# Antibody substitutions against a Cro/Cl family transcriptional regulator

Target, a Cro/Cl family transcriptional regulator: MDLRTYLDAERGRLVKLAAAIGAHASDLSAWANKKRPVPIPFGWPIERETDGQVRRVDLFSADVIPDIWPELAQRKETA

Starting antibody Fv, numbered sequentially along its heavy (H:) and light (L:) chains: VH: QVQLQQSGPDVVRPGVSVKISCKGSGYTFTRYLMHWVKQSHAKSLEWIGVIRPRDGETKYNQKFKGKAAITVDKSSSTAYLELARLTSEDSAIYYCASINLKDFEVYWGQGTSVTVSS VL: DIVLTQSPATLSVTPGDSVSLSCRASQTIGMYLHWYQQKSHESPRLLIKYARMRASGIPSRFSGSGSGTDFTLSINSVETEDFGMYFCQQSQNRPWTFGAGTKLELK

All structures and outcomes here were predicted computationally, and none was tested by experiment.

## The CDR1 loops

Trial 1, H:L33F, was predicted to weaken binding relative to the starting design, which served as the first parent sequence. H:Leu33, in CDR-H1, had rested against the target's Asp67. With phenylalanine there, the antibody could not be placed reliably on the target. The rigid ring may have needed more room than the site offered.

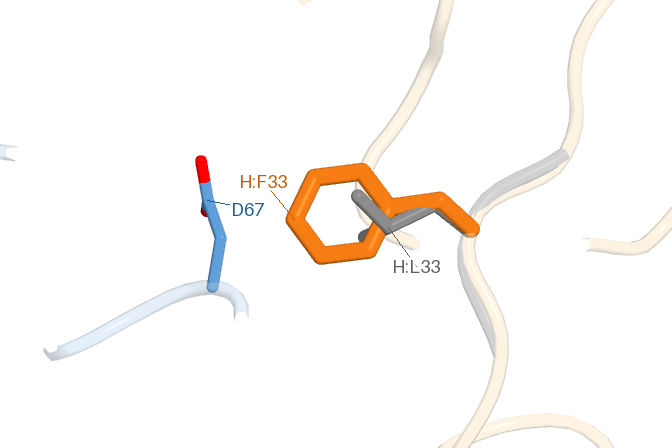
H:L33F laid onto the parent's pose, with the old side chain in gray, the new one in orange and target Asp67 in blue. The close-ups each come from a single predicted structure, whose polar contacts are dashed; the description keeps to bonds found in a majority of the models.

Trial 2 made L:Y32R in CDR-L1 and was expected to hurt. L:Tyr32 had lain along target Pro37, Val38, Pro39 and Ile40, hydrogen bonding to the backbone of Val38 and Ile40. The variant gave no dependable complex. Arginine can also donate hydrogen bonds, but a flexible, charged chain was probably a poor replacement for a flat ring on this nonpolar stretch.

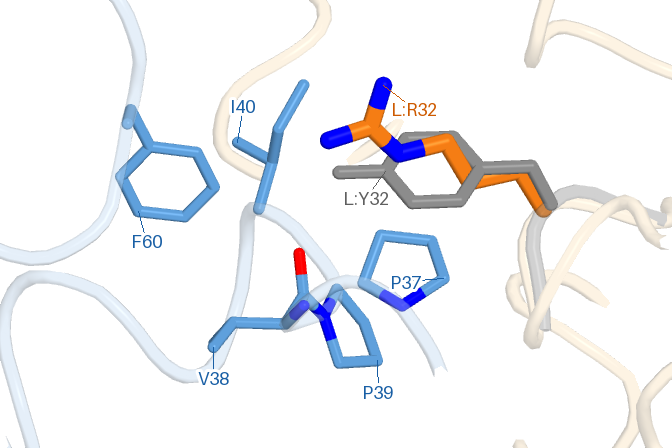
L:Y32R overlaid on the parent's pose, beside target Pro37, Val38, Pro39, Ile40 and Phe60.

## The CDR-H3 loop

Trial 3 introduced H:K102E, which was predicted to strengthen binding greatly. H:Lys102 had only leaned against target Trp69, whereas glutamate kept that packing and added a hydrogen bond. A carboxylate can accept a bond from the tryptophan's ring NH, which lysine cannot, and this plausibly outweighed the like charge of nearby target Glu71.

The pose also shifted, so the gain may not have been purely local. H:Arg52 met target Pro66, H:Arg54 met target Gln74, and H:Glu57 no longer sat close to the like-charged target Asp67. L:Tyr32 gave up its contact with target Pro37 and its hydrogen bond to Val38. This variant became the parent sequence.

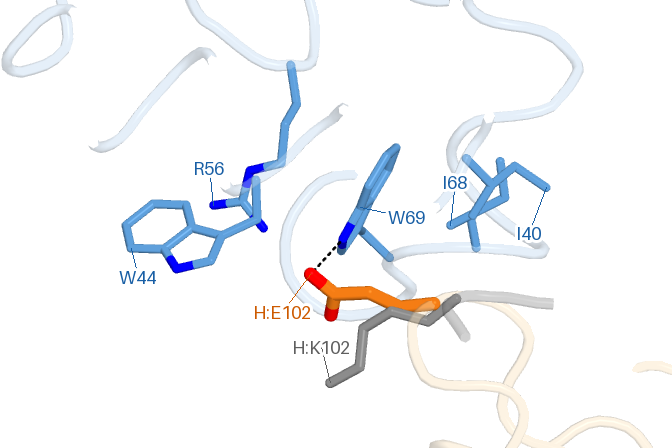
H:K102E among target Ile40, Trp44, Arg56, Ile68 and Trp69.

In trial 4, H:N100R/D103T was expected to help, and both substitutions were carried forward. Neither original residue had made a lasting contact with the target. The new H:Arg100 formed a salt bridge with target Glu71, while H:Thr103 stayed unengaged. The added charge pair was the likelier explanation, although neither substitution was tried alone.

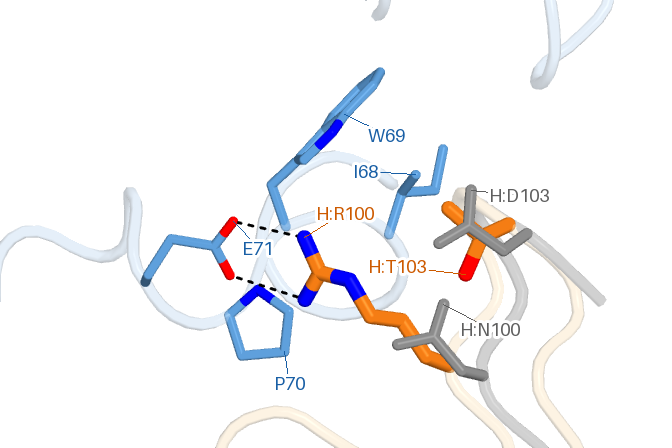
H:N100R/D103T with target Ile68, Trp69, Pro70 and Glu71.

## CDR-L2 and the arginines around the interface

Trial 5 combined L:Y50R/R94K, and the prediction was for much weaker binding. In the parent sequence, L:Tyr50 of CDR-L2 covered target Ile40 and Pro41, and L:Arg94 of CDR-L3 by now formed a salt bridge with target Asp67. No trustworthy pose emerged for the variant. Putting a charge on a nonpolar patch could have been responsible, as could exchanging arginine's broad guanidinium group for the shorter reach of lysine.

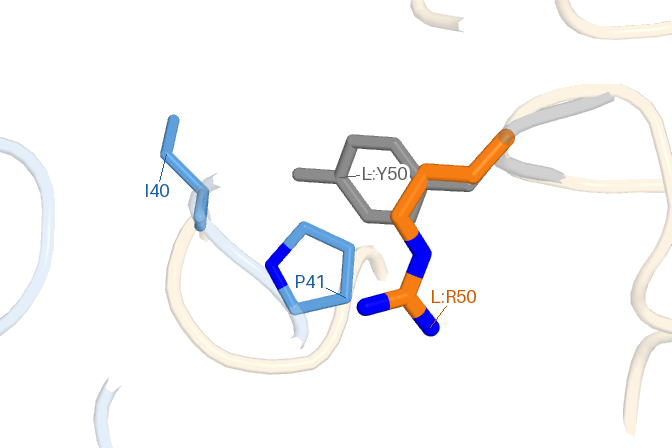
L:Y50R laid onto the parent's pose, next to target Ile40 and Pro41.

Trial 6, H:R31H/R100G, was predicted to weaken binding. H:Arg31 of CDR-H1 had only grazed target Pro70 and Glu71, and histidine grazed Pro70 alone. Glycine at H:100 removed the salt bridge to target Glu71. That was the clearest loss and agreed with trial 4, though the histidine or a more flexible loop may have contributed.

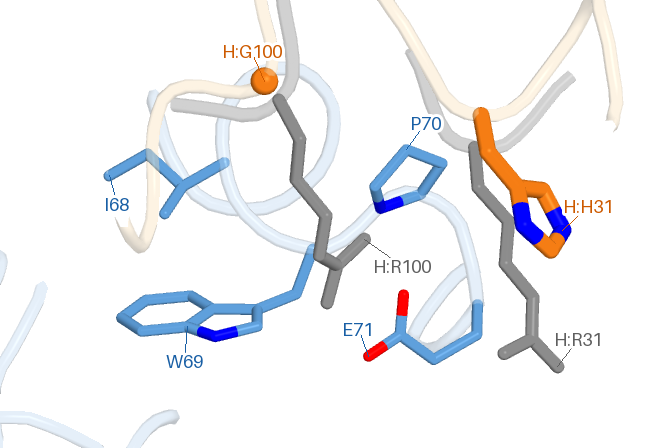
H:R31H/R100G beside target Ile68, Trp69, Pro70 and Glu71.

Trial 7 tested H:V106A/L:R52Y, a pair predicted to strengthen binding, and both entered the parent sequence. Neither valine nor alanine at H:106 in CDR-H3 held a stable contact. L:Arg52 of CDR-L2 had reached target His24 and Asp27 in the starting design but no longer had a regular partner. The tyrosine replacing it brushed target Phe42, and L:Met31 gained packing against the same ring. Better coverage of this hydrophobic residue may have helped, but the small changes did not show which substitution mattered.

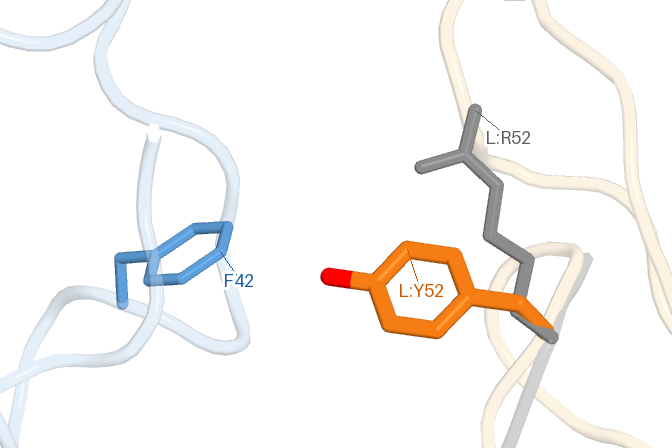
L:R52Y with target Phe42.

## The loops facing target Asp67 and Ile68

In trial 8, H:L101F was expected to hurt considerably. H:Leu101 of CDR-H3 had sat against target Asp67 and Ile68. Phenylalanine kept Ile68 but traded Asp67 for target Ile40. The ring therefore still found hydrophobic partners, and the contacts alone did not explain so large a penalty. Its shape may have fitted the space less well.

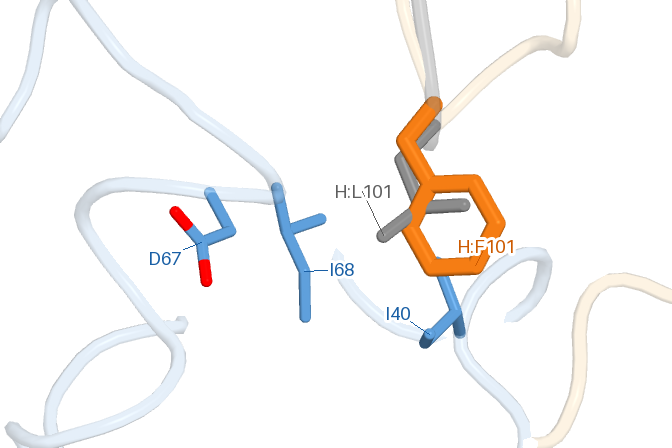
H:L101F with target Ile40, Asp67 and Ile68.

Trial 9 tried H:L101S at the same position, and weaker binding was predicted. Serine made only glancing contact with target Ile40, Asp67 and Ile68, and H:Glu57 again came near the negative charge of target Asp67. Together, the two variants suggested a site suited to a medium-sized aliphatic residue, where extra bulk cost more than a small polar side chain did.

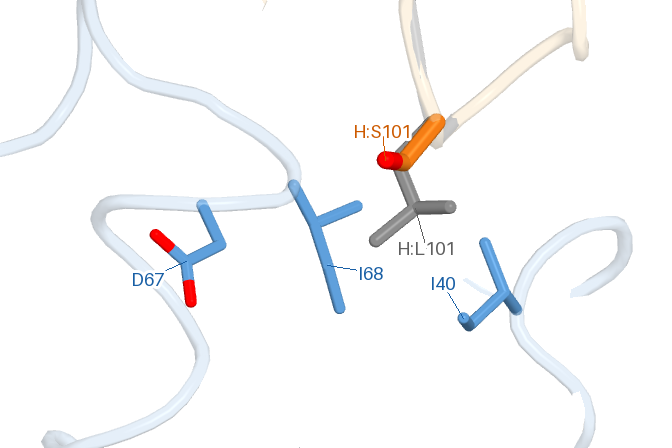
H:L101S beside target Ile40, Asp67 and Ile68.

Trial 10, H:L33I/E102P, was predicted to weaken binding sharply. The parent sequence had H:Leu33 against target Asp67 and H:Glu102 bonded to target Trp69, but the variant's placement was uncertain. Proline could not supply glutamate's side-chain hydrogen bond and may have distorted CDR-H3. Isoleucine, which branches nearer the backbone than leucine, may also have fitted poorly.

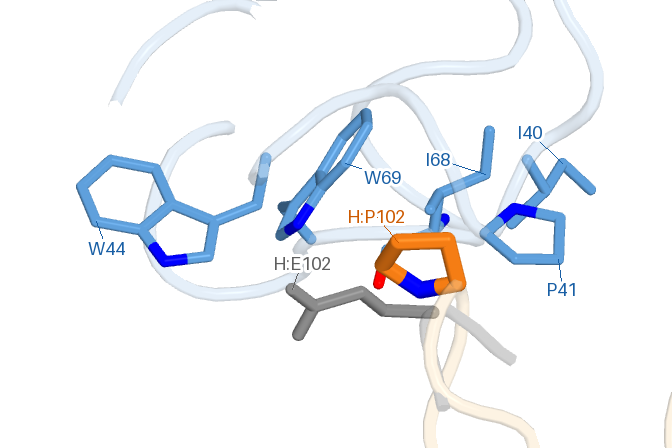
H:E102P overlaid on the parent's pose, among target Ile40, Pro41, Trp44, Ile68 and Trp69.

For trial 11, H:R100F/L:R94L, a large loss of binding was expected. These arginines had paired with target Glu71 and Asp67, respectively, and without them no convincing complex was found. Hydrophobic side chains cannot balance a carboxylate's charge, so losing both salt bridges was a reasonable explanation, with the share of each unknown.

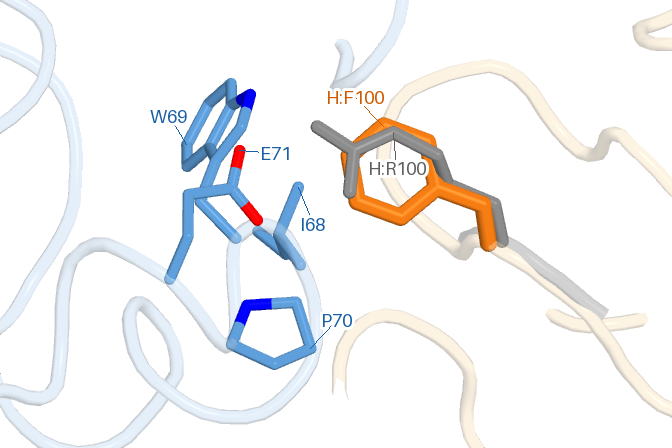
H:R100F laid onto the parent's pose, with target Ile68, Trp69, Pro70 and Glu71.

Trial 12 made H:L33G, which was predicted to weaken binding greatly. The contact with target Asp67 disappeared, the pose moved, and H:Arg31 lost a salt bridge that it had by then formed with target Glu71. Since both phenylalanine and glycine fared worse here, leucine appeared to act as a spacer whose size helped position its neighbors.

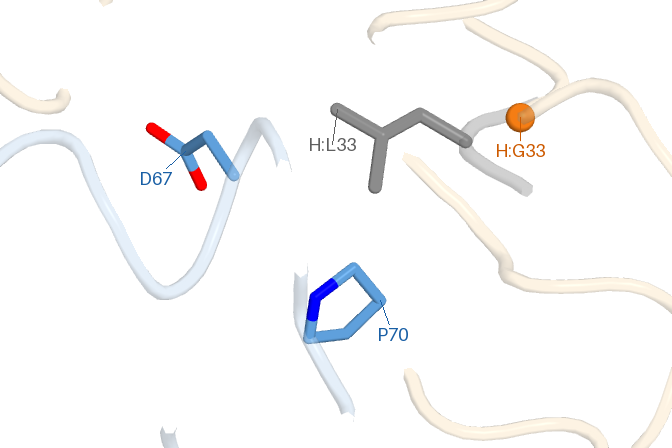
H:L33G with target Asp67 and Pro70.

In trial 13, L:R94W was expected to hurt badly. It replaced a salt-bridge partner of target Asp67 with a large neutral ring and left the binding mode unresolved. As a single substitution, it showed that a change at L:94 could be costly by itself, whether through lost charge or added bulk. It also made this position a plausible contributor in trials 5 and 11.

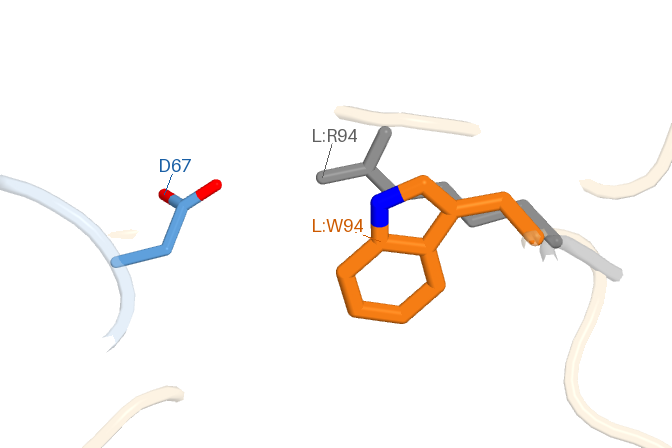
L:R94W overlaid on the parent's pose, near target Asp67.

## The contacts around target Pro41 and Pro66

Trial 14, L:M31Y/Y50F, was predicted to weaken binding. L:Met31 of CDR-L1 had spanned target Pro39, Pro41 and Phe42, whereas tyrosine there made no consistent contact. Phenylalanine at L:50 retained target Pro41 but lost Ile40. Flexible methionine probably followed this uneven surface better than a rigid ring, although packing diminished at both positions and either could have mattered.

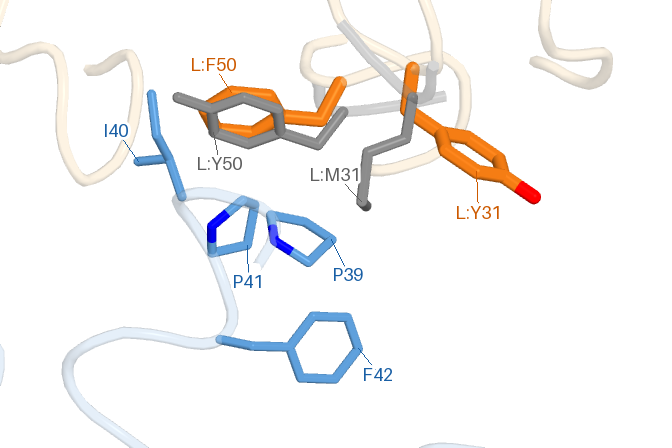
L:M31Y/Y50F with target Pro39, Ile40, Pro41 and Phe42.

Trial 15 introduced H:R52I/R100V, and much weaker binding was expected. H:Arg52 of CDR-H2 had lain against target Pro66 while forming a salt bridge with Asp67, and H:Arg100 had paired with target Glu71. The variant had no well-defined position on the target. As in trial 11, nonpolar replacements presumably left the acidic patch short of positive partners.

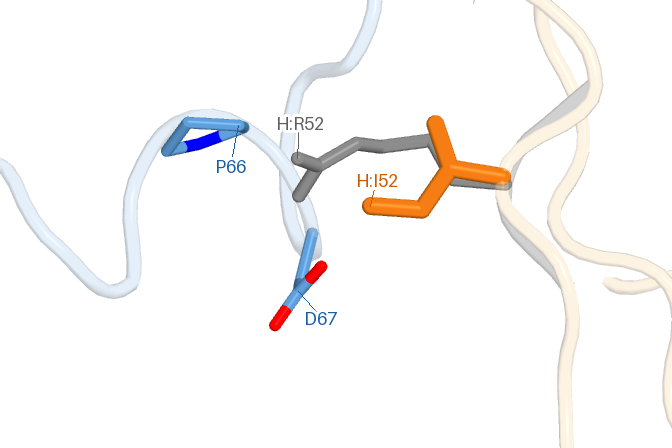
H:R52I laid onto the parent's pose, beside target Pro66 and Asp67.

## The whole interface

The best design was the parent sequence from trial 7, carrying H:N100R/K102E/D103T/V106A and L:R52Y. It was predicted to bind far more strongly than the starting design, and its interface was modelled with confidence.

Final sequence: VH: QVQLQQSGPDVVRPGVSVKISCKGSGYTFTRYLMHWVKQSHAKSLEWIGVIRPRDGETKYNQKFKGKAAITVDKSSSTAYLELARLTSEDSAIYYCASIRLETFEAYWGQGTSVTVSS VL: DIVLTQSPATLSVTPGDSVSLSCRASQTIGMYLHWYQQKSHESPRLLIKYAYMRASGIPSRFSGSGSGTDFTLSINSVETEDFGMYFCQQSQNRPWTFGAGTKLELK

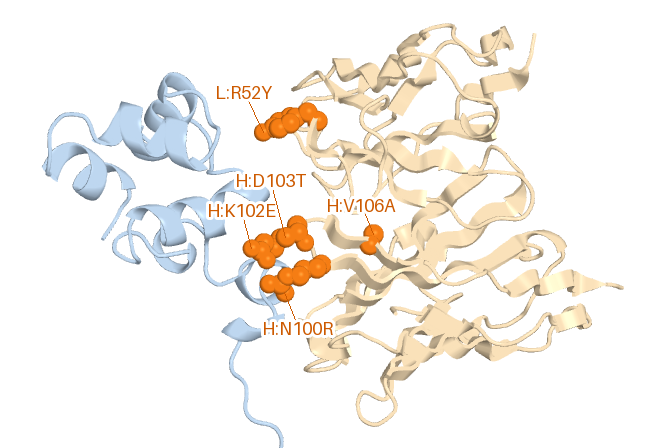
The final complex, with the target in pale blue, the antibody in pale orange and the side chains that differ from the start as orange spheres.

The predictions favored arginines around the target's acidic residues, with H:Arg52 and L:Arg94 at Asp67, and H:Arg31 and H:Arg100 at Glu71. H:Arg54 added a hydrogen bond to the backbone of target Pro70. Positive charge was not preferred everywhere, however: at H:102, a glutamate hydrogen bonding to target Trp69 did far better than lysine.

They also favored closely fitted nonpolar packing. Leucine suited H:33 against target Asp67 and H:101 against Asp67 and Ile68. L:Met31, L:Tyr32, L:Tyr50 and L:Met53 covered the target's Pro39 to Phe42 stretch, with L:Tyr32 also bonding to the Ile40 backbone.

The predictions argued against exchanging either leucine for an aromatic or very small residue, putting arginine at L:32, or putting tryptophan at L:94. On the less direct evidence of paired substitutions, they also disfavored removing the other salt-bridging arginines, placing proline at H:102, and disturbing L:Met31 and L:Tyr50.